# Substitutions in a nanobody against a DUF2200 domain-containing protein

The target is a DUF2200 domain-containing protein.

Target sequence: MASASRRGPSGAPAHRPLNRASMDKKPRIFTMSFGSVYPLYVQKAAKKGRTKEEVDEIVAWLTGYSGAQLQRAIDAAVDFETFFAHAPRMNPNAGLITGVVCGVRVEDVADPLMQKIRYLDKLIDELAKGKKMASILRQ

Starting nanobody sequence: EVQLVESGGGLVQPGGSLTLSCAASGFTSSSDDMAWYRQAPGKKRELVAYIFSSGMKEYMKSVKGRFTISRDNAKNSVYLQMNSLRAEDTAVYYCAALSSITIVDYWGQGTLVTVSS

Folding the sequences together gives this model.
Amino acid sequence: MASASRRGPSGAPAHRPLNRASMDKKPRIFTMSFGSVYPLYVQKAAKKGRTKEEVDEIVAWLTGYSGAQLQRAIDAAVDFETFFAHAPRMNPNAGLITGVVCGVRVEDVADPLMQKIRYLDKLIDELAKGKKMASILRQ
Amino acid sequence: EVQLVESGGGLVQPGGSLTLSCAASGFTSSSDDMAWYRQAPGKKRELVAYIFSSGMKEYMKSVKGRFTISRDNAKNSVYLQMNSLRAEDTAVYYCAALSSITIVDYWGQGTLVTVSS
Repeated sequence: MASASRRGPSGAPAHRPLNRASMDKKPRIFTMSFGSVYPLYVQKAAKKGRTKEEVDEIVAWLTGYSGAQLQRAIDAAVDFETFFAHAPRMNPNAGLITGVVCGVRVEDVADPLMQKIRYLDKLIDELAKGKKMASILRQ
Repeated sequence: EVQLVESGGGLVQPGGSLTLSCAASGFTSSSDDMAWYRQAPGKKRELVAYIFSSGMKEYMKSVKGRFTISRDNAKNSVYLQMNSLRAEDTAVYYCAALSSITIVDYWGQGTLVTVSS
């Protein structure tokens, strides 16, 4: 059971030769277009009767992007790394976001960029599960 | 052991069509979201088409109307029908199984599509 926590060659019985070319780089989500994923957030919410406006409000709360700024980032096809690096203002209450999304406890994510992505994932998951906006947008 | 095995790539002329297939094994894909991504040389990997476990579909803007994602749960397989192919569609196409929109649990090895006259 060697997750990504072990470095160097393993002496254990041939559990996992590292694919160094694919394992040495940033996670692929960092360099994927935010704009290619954004419609999926909207669709997930819409499936459960929640609106694009609520999705945009969550994004604005988390990152400070206004509707126009968000649309420009989408249109420019910026990747996730750039999207979060250029966030006008990450919410100081983002650290209040806790819990599991898809098997990952968000407060336990060590990489800062990955954690921001998981924060967004968690809030959209809560929206899709019917939570009220007042509960989603942490105070 | 989990595997996603893509097939159907090849060389095709502009305006032509290809069908990509992705066979999943080692897990039941019907409860997962599935997607096709592509990566052209020197470019970032990008989402092409996404199918939710519910059956809802989403496409990148430049392929909407030309590409169709579908799944066959009985065969544990996902497909990408690509019509009206253009040179800019040239890329390695990867099948992906996802537990969330931003979490790819499994990637396939990729299949090359080359659109050239």

All structures here are computed models of the nanobody with its target, and all binding outcomes are predicted from them rather than measured.

## CDR3 and CDR2 near target Cys102, Lys47 and Leu40

Step 1. The Ser99Asp variant is predicted to perform worse against the target than the starting design, which serves as the first template. Binder Ser99, in CDR3, only grazes target Cys102. With aspartate there, the nanobody cannot be placed reliably, so its new contacts are unknown. One possibility is that the carboxylate loses contact with water and finds no positive partner. Ser99 stays.

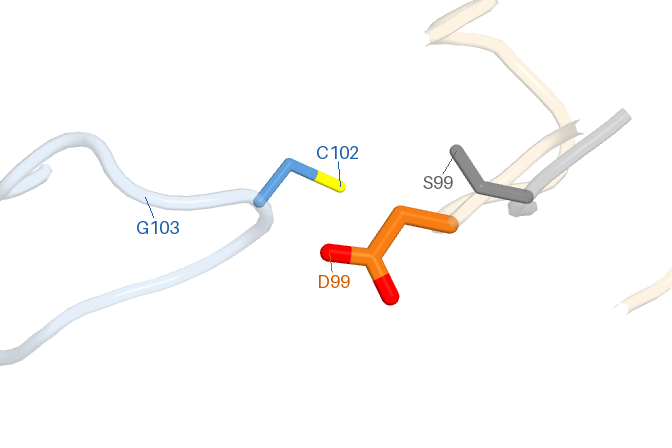
Ser99Asp beside target Cys102 and Gly103, with the old side chain in gray, the new one in orange and target residues in blue. Dashes in these pictures mark polar contacts in a single prediction; only those that persist from model to model count as bonds in the text.

Step 2. For Ser54Asp, the model expects binding to rise. Serine at this CDR2 position rests against target Lys47, a helix residue. Aspartate forms a salt bridge with the same lysine, and the nanobody shifts on the target. The pairing of opposite charges is the likely source of the gain. This variant becomes the template.

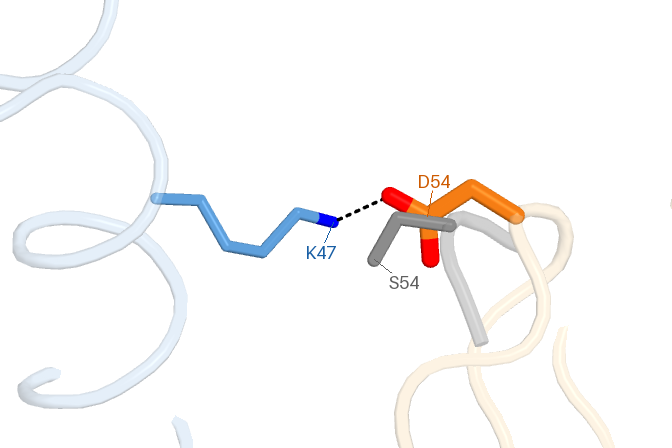
Ser54Asp beside target Lys47.

Step 3. In silico, Tyr50Arg should sharply lower affinity for the target. Binder Tyr50, in CDR2, lies against target Leu40, whereas the arginine variant has no dependable binding geometry. An aromatic ring offers leucine a broad nonpolar face, which a flexible, charged side chain probably cannot replace. The template keeps Tyr50.

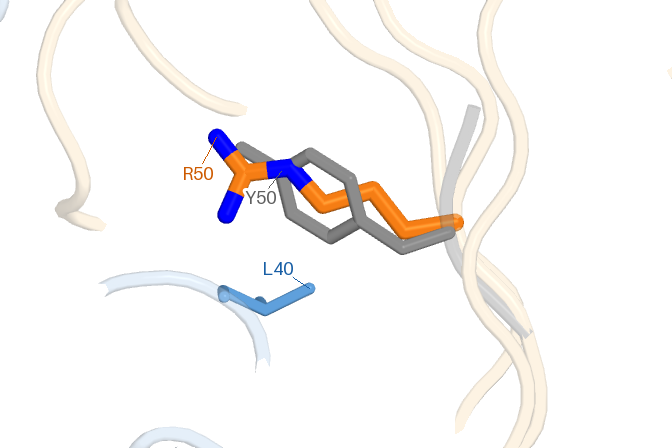
Tyr50Arg, laid onto the earlier design's pose, with target Leu40.

## CDR1 and CDR3

Step 4. When Asp33Gln + Tyr106Asn is introduced into the template, predicted binding is greatly weakened. Neither binder Asp33, in CDR1, nor Tyr106, in CDR3, touches the target consistently, and the variant's placement is uncertain. Contacts therefore do not explain the loss, and it cannot be assigned to either substitution alone. Both are dropped.

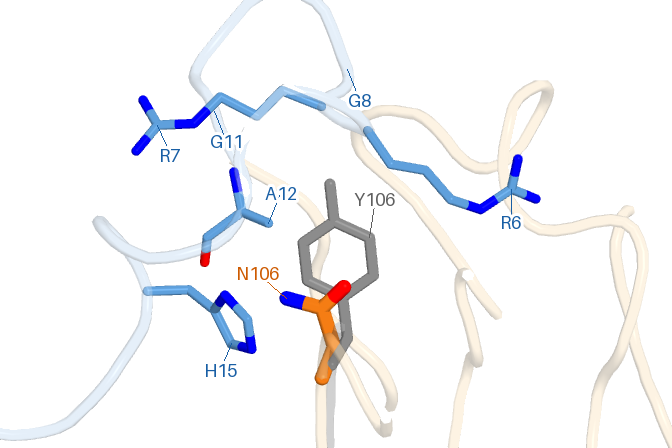
Tyr106Asn, laid onto the earlier design's pose, with target residues including Arg6, Arg7 and His15.

Step 5. With Thr102Val in place, the modelled binder appears to fall far short of the template. Binder Thr102, in CDR3, nestles among target Ile29, Phe80, Ile117 and Asp121, and hydrogen bonds to Arg118 and Asp121. The valine variant yields no trustworthy complex. Valine has nearly the shape of threonine, with a methyl in place of the hydroxyl, which suggests that the hydroxyl matters in this partly polar site. Thr102 stays.

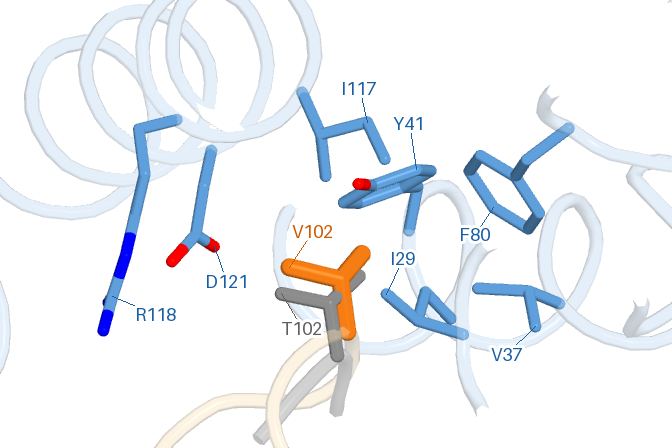
Thr102Val among target residues including Ile29, Phe80, Ile117, Arg118 and Asp121.

Step 6. The model says Leu98Phe severely weakens the interface. Binder Leu98, in CDR3, has no lasting contact with the target, and the variant settles into no clear orientation. The larger ring might disturb the shape of the loop, but the contacts offer no explanation. The template is unchanged.

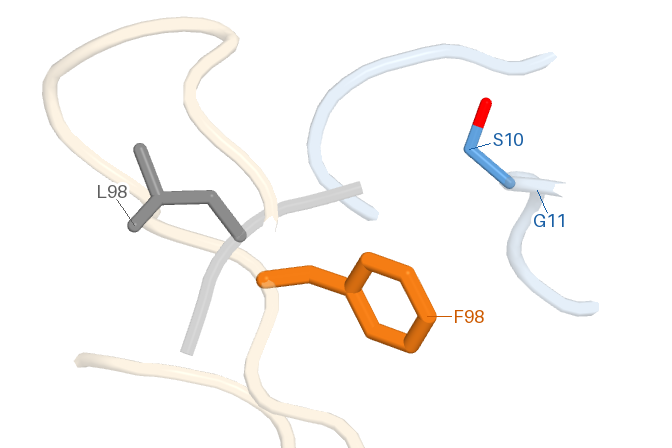
Leu98Phe with target Ser10 and Gly11.

Step 7. Against the target, the Ser31Trp variant is computed to perform far worse than the template. Binder Ser31, in CDR1, has no regular partner on the target, and the tryptophan variant cannot be positioned with confidence. Crowding by the bulky indole is conceivable, though no contact shows it. Ser31 is retained.

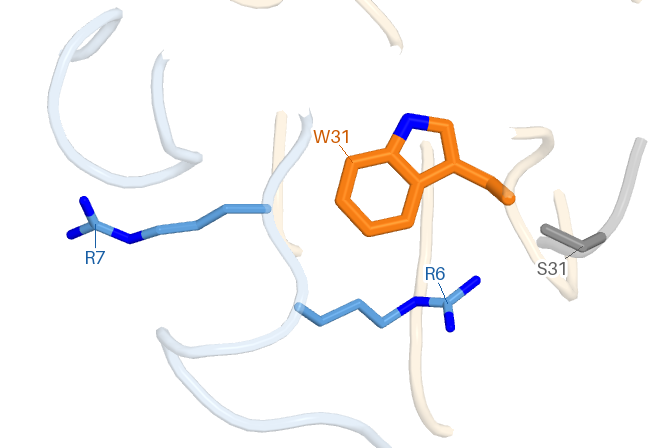
Ser31Trp, laid onto the earlier design's pose, with target Arg6 and Arg7.

Step 8. For Thr102His, the model expects binding to fall steeply. The template's threonine fits against target Ile29, Phe80 and Ile117 while hydrogen bonding to Arg118 and Asp121, and no reliable arrangement emerges with histidine. An imidazole can also make hydrogen bonds, but it is probably too large here or presents its polar atoms in the wrong places. The substitution is set aside.

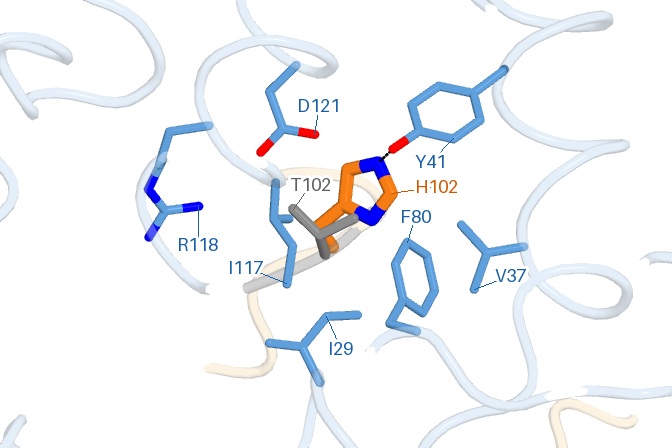
Thr102His among target residues including Ile29, Tyr41, Phe80, Arg118 and Asp121.

Step 9. In silico, Thr102Gln should lower affinity by a wide margin. The complex is too uncertain to show whether glutamine keeps any of threonine's contacts. Glutamine is polar, but longer and more flexible. Together with valine and histidine, it suggests that the site around target Asp121 needs both a compact side chain and a well-placed hydroxyl. The template keeps Thr102.

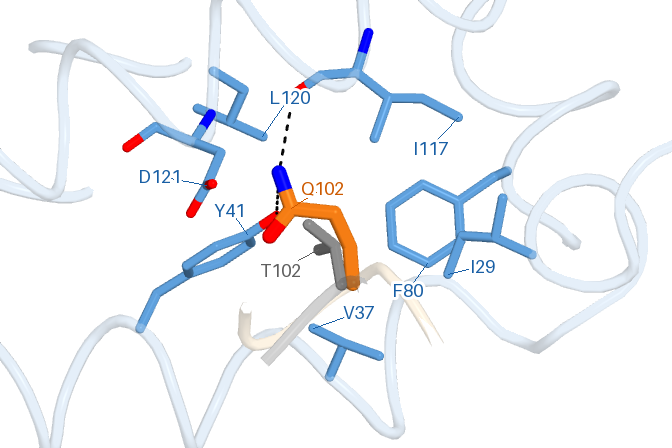
Thr102Gln among target residues including Ile29, Phe80, Ile117, Leu120 and Asp121.

Step 10. When Asp32Tyr is introduced into the template, predicted binding improves. Neither aspartate nor tyrosine at this CDR1 position makes a persistent contact with the target, although the nanobody changes its seating. Direct contacts do not account for the gain, which may come indirectly from altered loop shape or the removal of a charge. The template now carries Tyr32 and Asp54.

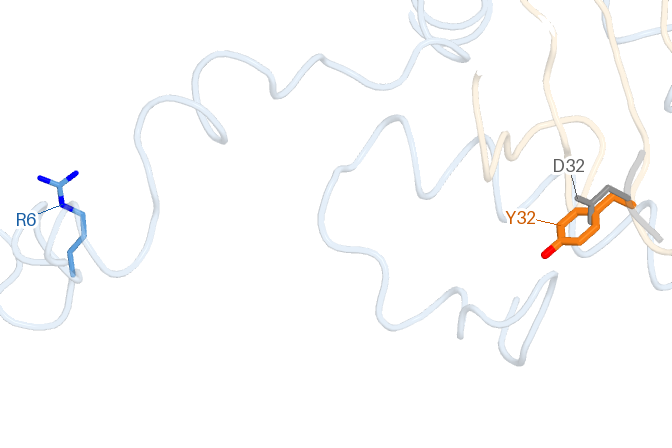
Asp32Tyr with target Arg6.

## CDR2 and CDR3 along the target helices and the Cys102 loop

Step 11. With Phe52Ser + Lys57Tyr in place, the binder is predicted to underperform the template badly. In CDR2, binder Phe52 presses against target Leu40 and Gln43, while Lys57 only brushes Gln43. The variant has no well-defined binding mode. Losing the aromatic cover over Leu40 is a plausible cause, but the effects of the two substitutions cannot be separated. Neither is kept.

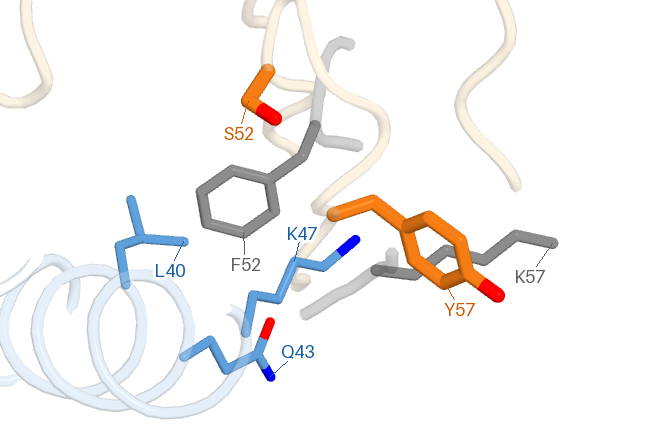
Phe52Ser + Lys57Tyr with target Leu40, Gln43 and Lys47.

Step 12. The model says Ile103Thr leaves the interface about as strong as before. Binder Ile103, in CDR3, leans on target Cys102 and Arg118. Threonine instead hydrogen bonds to Arg118, and the nanobody shifts. The polar contact may roughly make up for the lost packing. With no clear gain, the template keeps Ile103.

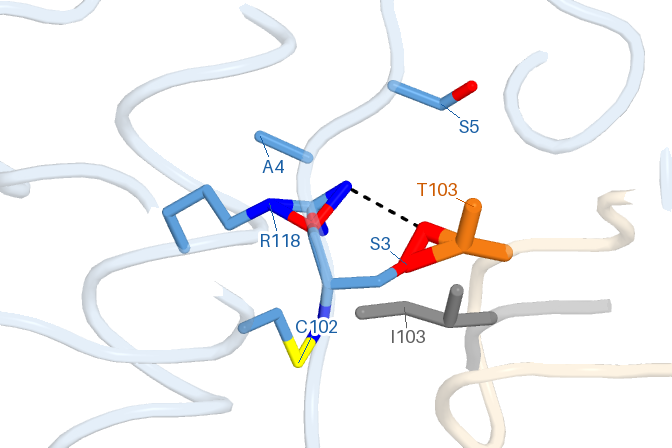
Ile103Thr with target Cys102, Arg118 and the stretch from Ser3 to Ser5.

Step 13. Against the target, the Ile103Val variant is predicted to perform better than the template. Valine keeps isoleucine's contact with target Cys102 but not the one with Arg118. The nanobody moves, and binder Ser100 loses its own contact with Cys102, so added contacts are not the explanation. Perhaps a shorter side chain lets the loop seat more comfortably, an advantage that threonine's polarity would offset. Val103 joins the template.

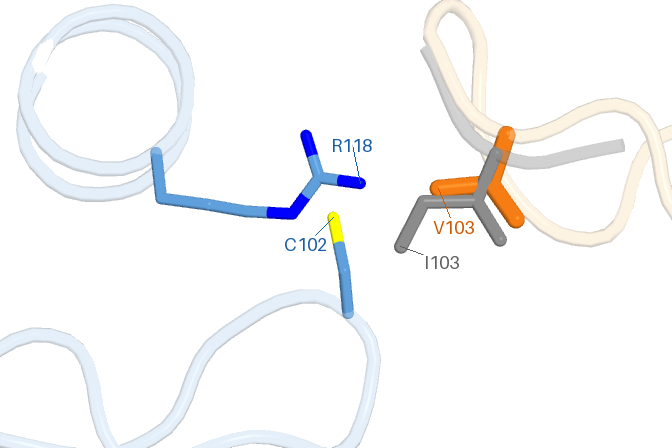
Ile103Val with target Cys102 and Arg118.

Step 14. For Asp54Gln, the model expects binding to fall. Glutamine still lies against target Lys47, but its neutral amide cannot form aspartate's salt bridge. In the binder framework, Leu47 also loses contact with target Leu40. Aspartate has now outranked both serine and glutamine, which supports the inference that negative charge is what counts at this position. Asp54 stays.

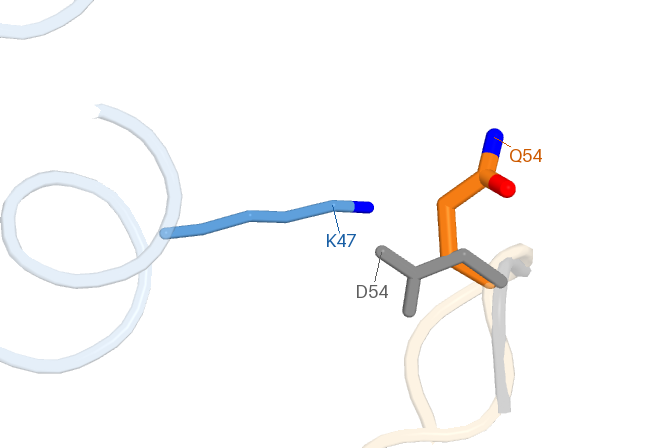
Asp54Gln beside target Lys47.

Step 15. In silico, Lys57Thr + Ile101Val should raise affinity for the target. In CDR2, binder Thr57 skims target Gln43 as the lysine does. In CDR3, Val101 meets the same target residues as isoleucine: Val37, Leu40 and Tyr41. Binder Leu47 loses its contact with target Leu40. These contacts leave the gain unexplained, and neither substitution can be credited alone. Both are carried forward.

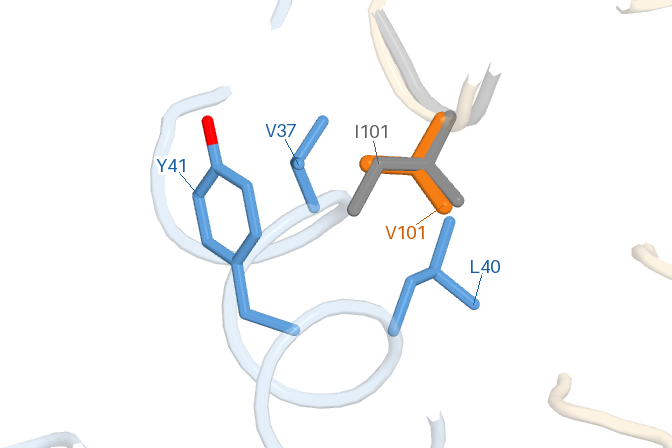
Ile101Val with target Val37, Leu40 and Tyr41.

## The whole interface

The best design overall is the variant from step 15, which carries Asp32Tyr + Ser54Asp + Lys57Thr + Ile101Val + Ile103Val. It is predicted to bind far better than the starting design, and its interface is modelled with confidence.

Final nanobody sequence: EVQLVESGGGLVQPGGSLTLSCAASGFTSSSYDMAWYRQAPGKKRELVAYIFSDGMTEYMKSVKGRFTISRDNAKNSVYLQMNSLRAEDTAVYYCAALSSVTVVDYWGQGTLVTVSS

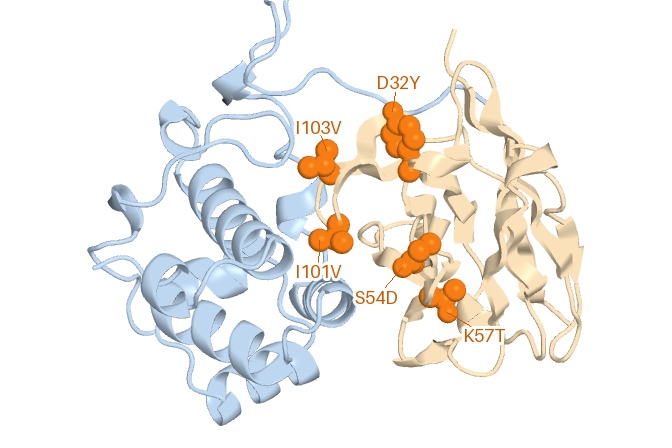
The final complex, with the target in pale blue, the binder in pale orange and the side chains that differ from the start as orange spheres.

In CDR3, the predictions favor a run of compact, beta-branched side chains. Binder Val101 covers target Val37, Leu40 and Tyr41, and Val103 meets target Cys102. Between them, Thr102 combines packing against target Ile29 and Ile117 with hydrogen bonds to Arg118 and Asp121.

In CDR2, they favor a negative charge at position 54, opposite target Lys47, and aromatic rings over target Leu40. The case for binder Tyr50 is firmer than that for Phe52, which is changed only in a pair. Tyrosine is also preferred to aspartate at CDR1 position 32, for no reason visible in the contacts.

Other interface positions remain untested. Binder Met56 and Glu58 meet target Gln43, with Glu58 forming a hydrogen bond. From the framework, Tyr37 and Trp107 rest on target Met32, binder Lys44 forms a salt bridge with target Asp79, and binder Arg45 lies against target Arg28 despite their like charges.

The predictions argue against aspartate at binder position 99, arginine at 50, a neutral serine or glutamine at 54, and valine, histidine or glutamine at 102. They also disfavor tryptophan at 31, phenylalanine at 98 and the pair Asp33Gln + Tyr106Asn, so a loop position with no steady partner on this target is not necessarily free to change.